The site on this target, an antitoxin SocA-like Panacea domain-containing protein from Cyanobacteriota, mixes aromatic and aliphatic side chains with charged groups and exposed backbone. A binder must cover the nonpolar surface without stranding polar groups away from water or a partner. All structures and effects on binding described here are computational predictions, not measurements.

Target sequence: MDLEQGVMGLPYRAKTIALFFLELGDKEGIDISPMKMQKLIYFAHGWCLAINGLPLIEESIEAWRYGPVISNIYYWLRQFGSQPIQLFDLDVEPQDFARLKMLRQDGETVQLLHKVWDVYKGYDAIELSTMTHLPESPWEEARVKVPKEKFNVTIEDQQIRQYFIEQFSKAHMSAV

Starting binder, a 63-residue minibinder with three helices: MSRRRFTAAEERRLAVARRYLRAFRRALRAGDKSEALTILMRLVHRPDYSPRVRREVQRELAR

Each mutant is made from and compared with the template, the best design up to that point. Edited residues belong to the binder, and the residues they contact belong to the target.

## Mutant 1: position 45

The edit is histidine 45 to methionine, in the loop after helix 2, where the histidine rests against Trp47, Tyr163 and Phe164. The mutant is predicted to bind more tightly and becomes the template. Methionine keeps these partners and also reaches Phe43 and Leu134. Its flexible, nonpolar chain probably suits this aromatic pocket better than a polar ring does.

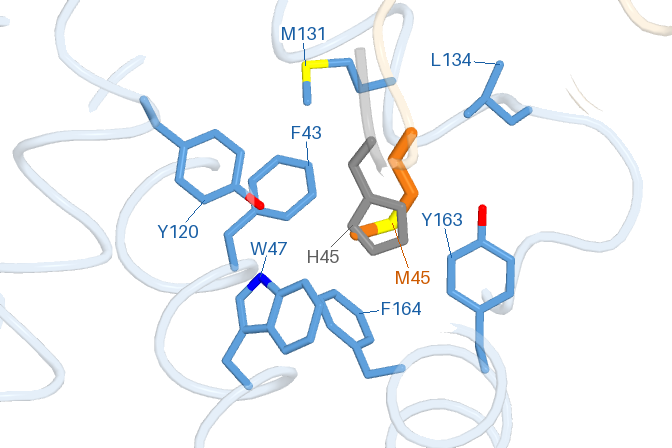
Histidine 45 to methionine near the target's Phe43, Trp47, Leu134, Tyr163 and Phe164, with the old side chain gray, the new one orange and target residues blue. Each close-up shows one of several predicted models, with close polar atoms joined by dashes; the text counts only contacts that most of the models share.

## Mutant 2: positions 42 and 54

This mutant combines arginine 42 to tyrosine with arginine 54 to leucine. Arg42, in helix 2, hydrogen-bonds to the Asp118 backbone and touches Val119, while Arg54, in helix 3, lies against Leu134 and Pro135. Predicted binding is far weaker, and both edits are dropped. No reliable bound arrangement emerges, and this mutant alone cannot show which edit is responsible.

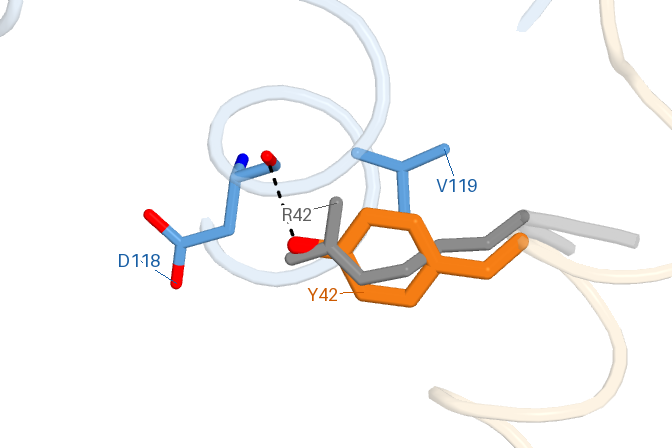
Arginine 42 to tyrosine beside the target's Asp118 and Val119.

## Mutant 3: position 34

Serine 34 to aspartate alters a helix 2 residue that hydrogen-bonds to Lys115 through both backbone and side chain. Predicted binding is essentially unchanged, so serine stays. Aspartate forms a salt bridge with the same lysine, apparently trading one polar interaction for another of similar worth.

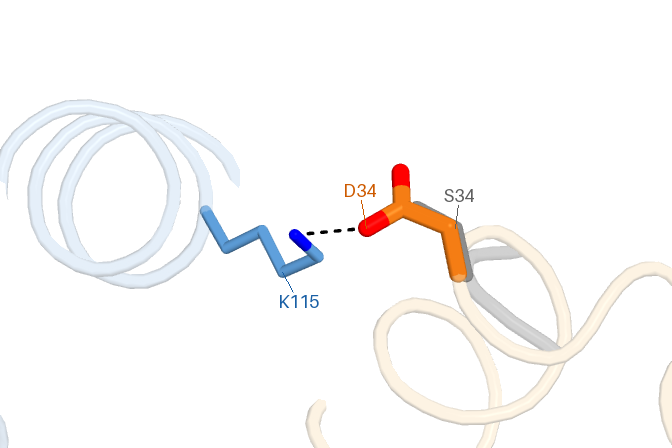
Serine 34 to aspartate beside the target's Lys115.

## Mutant 4: position 31

The edit is glycine 31 to tryptophan, in the loop between helices 1 and 2, with no lasting target contact. This mutant is predicted to bind more weakly and is set aside. Tryptophan finds no stable partner either. The binder's Phe24 gains His172 but, like its Leu40, loses Ala171, and its Met45 loses Leu134. The turn may need glycine's backbone freedom.

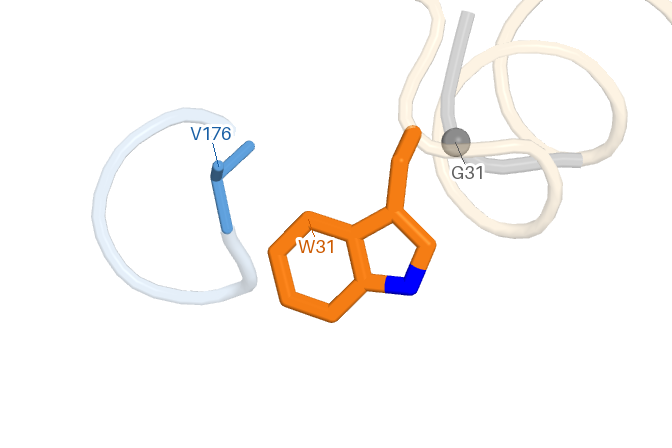
Glycine 31 to tryptophan, shown with the target's Val176.

## Mutant 5: position 42

Arginine 42 to tyrosine is now made alone, replacing the residue that meets Asp118 and Val119. The design is predicted to bind far more weakly, and arginine stays. No dependable complex is obtained, so this edit suffices for a loss like that of mutant 2. A rigid, neutral ring seems a poor substitute for a flexible cation beside an aspartate.

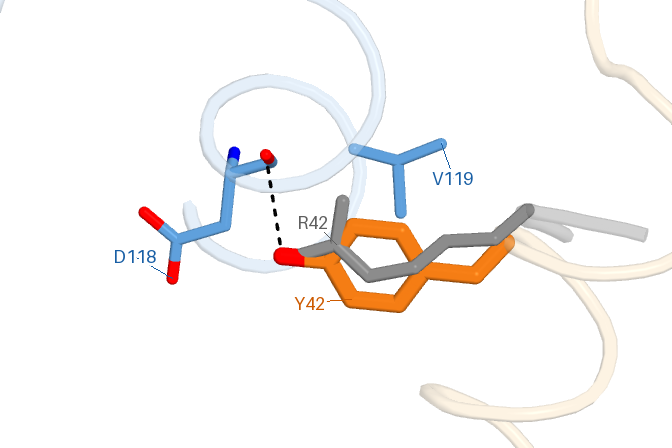
Arginine 42 to tyrosine as a single edit, with the target's Asp118 and Val119.

## Mutant 6: positions 37 and 47

Leucine 37 to methionine is paired with proline 47 to arginine. Leu37, in helix 2, contacts Ile51, Lys115 and Phe168, and the loop residue Pro47 sits against Tyr123, Glu127, Thr130 and Met131. Much weaker binding is predicted, and neither edit is kept. The binder's placement becomes uncertain. Altered helix packing or a less rigid loop could be the cause.

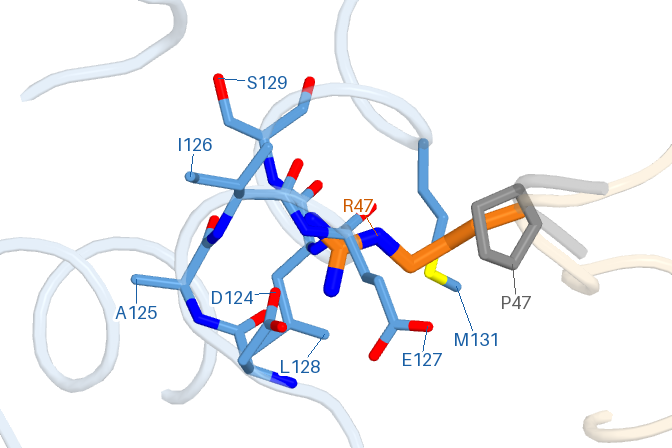
Proline 47 to arginine, laid onto the earlier design's pose, near the target's Asp124, Glu127 and Met131.

## Mutant 7: position 42

Arginine 42 to methionine replaces the side chain that bonds to the Asp118 backbone and lies on Val119. The mutant is predicted to bind far more weakly and is discarded. It has no trustworthy docked position. Methionine is long and flexible but uncharged, which suggests that those shared features are not enough here.

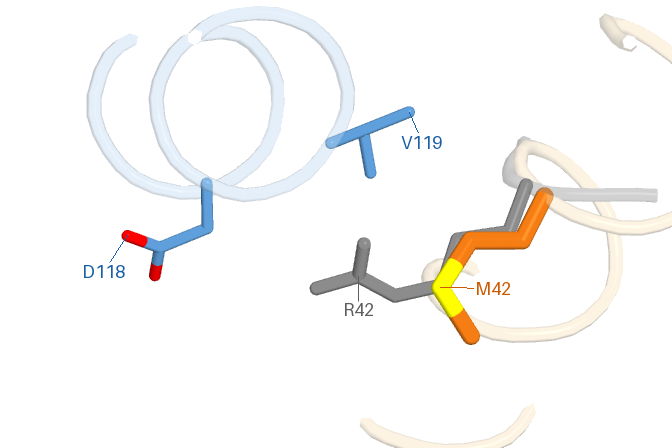
Arginine 42 to methionine, laid onto the earlier design's pose, beside the target's Asp118 and Val119.

## Mutant 8: positions 37 and 54

The edits are leucine 37 to isoleucine, facing Ile51, Lys115 and Phe168, and arginine 54 to asparagine, facing Leu134 and Pro135. Together they give far weaker predicted binding, and the template stands. The complex is too uncertain to assign contacts. Isoleucine branches closer to the backbone and asparagine has less reach, but their effects cannot be separated.

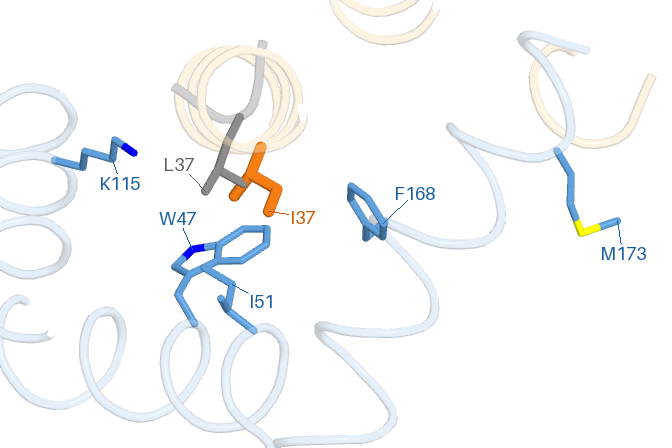
Leucine 37 to isoleucine among the target's Trp47, Ile51, Lys115, Phe168 and Met173.

## Mutant 9: positions 24 and 28

Helix 1 receives phenylalanine 24 to leucine and leucine 28 to glutamine. Phe24 contacts Ala171 and Met173, and Leu28 contacts Met173. The mutant is predicted to bind more tightly, and both edits enter the template. Leu24 only grazes the former partners, while Gln28 and the binder's Arg25 now hydrogen-bond to the Ala171 backbone. The binder's Leu61 also gains Lys170. Exposed backbone may favor polar partners over bulk, although neither edit can be credited alone.

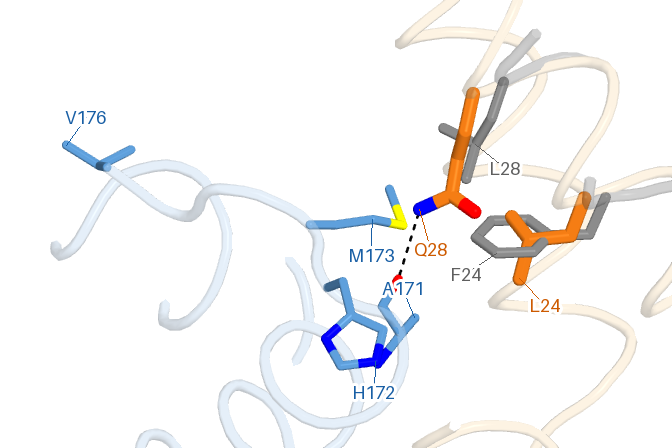
Phenylalanine 24 to leucine and leucine 28 to glutamine, near the target's Ala171, His172 and Met173.

## Mutant 10: positions 37 and 62

This mutant carries leucine 37 to glycine and alanine 62 to glycine. Leu37 lies against Ile51, Lys115 and Phe168, and the backbone of Ala62, in helix 3, hydrogen-bonds to Lys170 and His172. Predicted binding weakens, so neither is retained. Gly37 merely brushes Met173, Gly62 keeps only the His172 bond, and the binder's Ser34, Thr38 and Met41 each lose an interaction with Lys115. Lost packing and looser helices may both contribute.

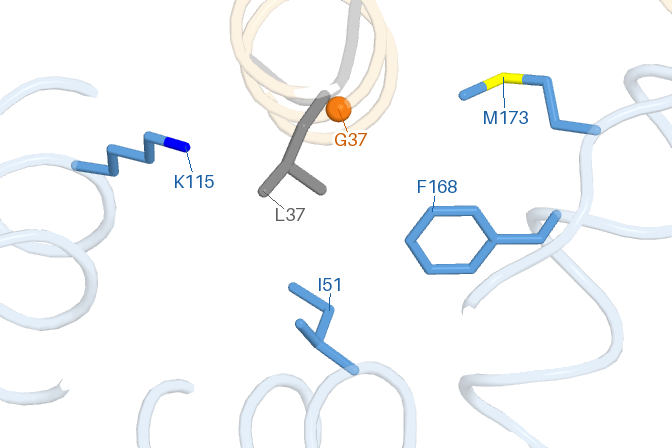
Leucine 37 to glycine, with the target's Ile51, Lys115, Phe168 and Met173.

## Mutant 11: position 45

Methionine 45 to threonine changes the residue nestled among Phe43, Trp47, Leu134, Tyr163 and Phe164. The result is predicted to bind far more weakly, and methionine remains. Threonine touches only Tyr120. The binder's Pro47 loses Thr130, while its Gln58 gains a hydrogen bond to Gln167. Threonine is probably too short and polar to fill the pocket.

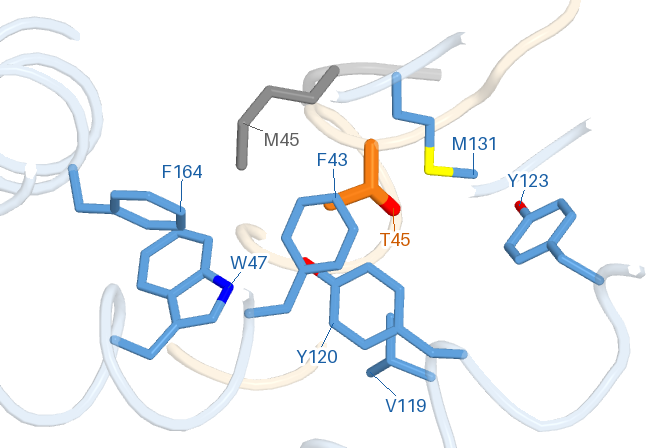
Methionine 45 to threonine near the target's Phe43, Trp47, Tyr120 and Phe164.

## Mutant 12: position 62

The edit is alanine 62 to threonine, where the backbone bonds to Lys170 and His172. Predicted binding holds about level, and alanine is kept. Both hydrogen bonds persist, presumably because they do not involve this side chain.

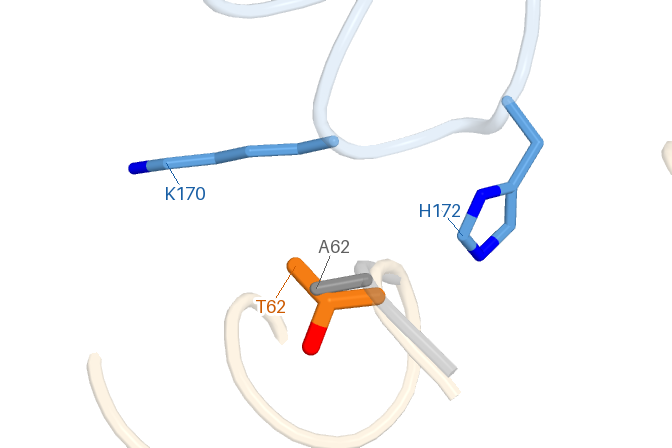
Alanine 62 to threonine beside the target's Lys170 and His172.

## Mutant 13: position 42

Arginine 42 to glutamine replaces a residue whose only steady partner in this template is Val119. The mutant is predicted to bind far more weakly and is not adopted. Glutamine still touches Val119, but the binder's Met45 exchanges Leu134 for Tyr120 and Met131, its Pro47 loses Thr130, and its Gln58 bonds to Gln167. Local contacts do not explain the loss. Every replacement tried here is neutral, so positive charge near Asp118 may matter.

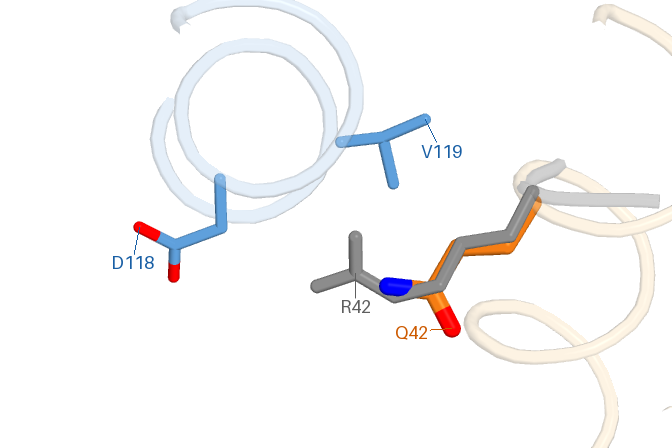
Arginine 42 to glutamine beside the target's Asp118 and Val119.

## Mutant 14: position 61

Leucine 61 to methionine alters a helix 3 residue resting on Lys170 and Ala171. Tighter binding is predicted, and the mutant becomes the template. Methionine keeps the same partners. The binder's Leu24 settles against Met173 and its Gln28 switches from the Ala171 backbone to that of His172, while its Leu40 loses Ala171 and its Gln58 loses a bond to Lys170. The unbranched chain may let this stretch of the target fit better, though the contacts offer no clear explanation.

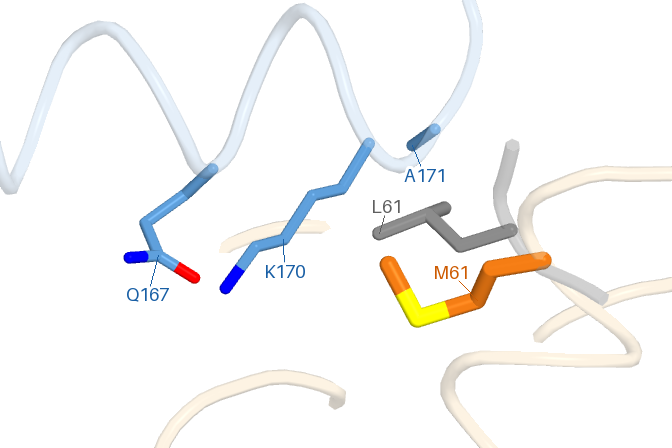
Leucine 61 to methionine near the target's Gln167, Lys170 and Ala171.

## Mutant 15: position 46

The edit is arginine 46 to glutamate, at a loop residue hydrogen-bonded to Tyr123. This design is predicted to bind more weakly, so arginine stays. The bond survives, but the binder's Met45 shifts from Leu134 toward Tyr120 and Met131. Its Leu24 loses Met173, its Met41 loses Val116, and its Leu37 gains Trp47. Repulsion from the target's nearby Glu127 might disturb the loop.

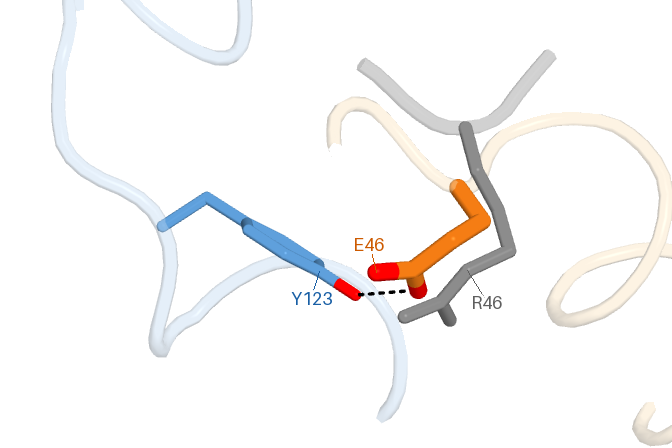
Arginine 46 to glutamate beside the target's Tyr123.

## Mutant 16: position 38

Threonine 38 to valine replaces a helix 2 residue that hydrogen-bonds to Lys115. There is no appreciable change in predicted binding, and threonine is retained. Valine leans against the lysine instead, and the backbone bond from the binder's Ser34 to Lys115 disappears. Nonpolar contact may offset the lost hydrogen bonds.

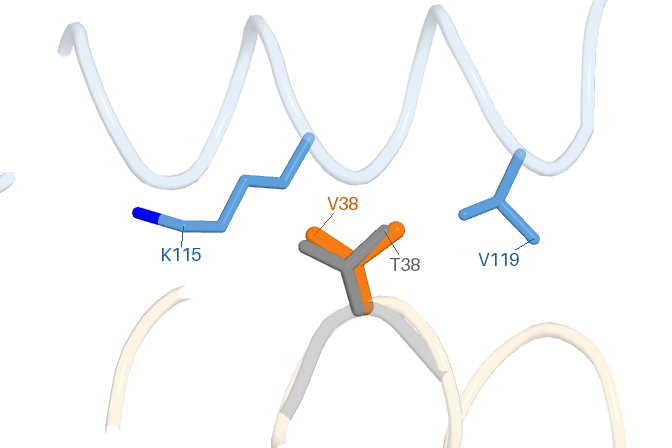
Threonine 38 to valine near the target's Lys115 and Val119.

## The final design

Mutant 14 is the best design overall. It carries phenylalanine 24 to leucine, leucine 28 to glutamine, histidine 45 to methionine and leucine 61 to methionine. Its interface is modelled with confidence, and it is predicted to bind far more tightly than the starting binder.

Final sequence: MSRRRFTAAEERRLAVARRYLRALRRAQRAGDKSEALTILMRLVMRPDYSPRVRREVQREMAR

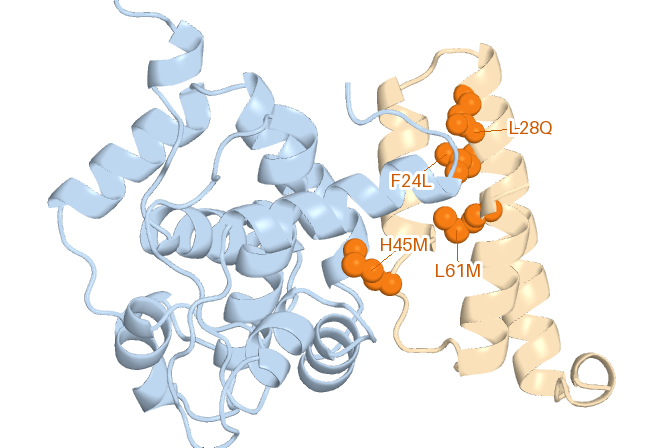
The final complex, with the target pale blue, the binder pale orange and side chains that differ from the start as orange spheres.

## What the target favors

The predictions favor a nonpolar core around the target's Trp47, supplied by the binder's Leu40, Met41, Val44 and Met45. Position 45 does best with a long, flexible, hydrophobic chain, rather than histidine or threonine. Arginine is preferred at binder position 42 over tyrosine, methionine or glutamine, and at 46 over glutamate. Along the target's Lys170 to Met173, the favored binder residues are Met61 and the pair Leu24 and Gln28, with Gln28 and Arg25 bonding to exposed backbone.

Binder positions 34, 38 and 62 tolerate the small substitutions tried, without predicted gain. The binder's Leu37, Pro47 and Arg54 are prudent to keep, although each was changed only alongside another edit. Above all, the predictions argue against a short polar residue at 45, a neutral one at 42, an acidic one at 46 and tryptophan in place of the binder's Gly31.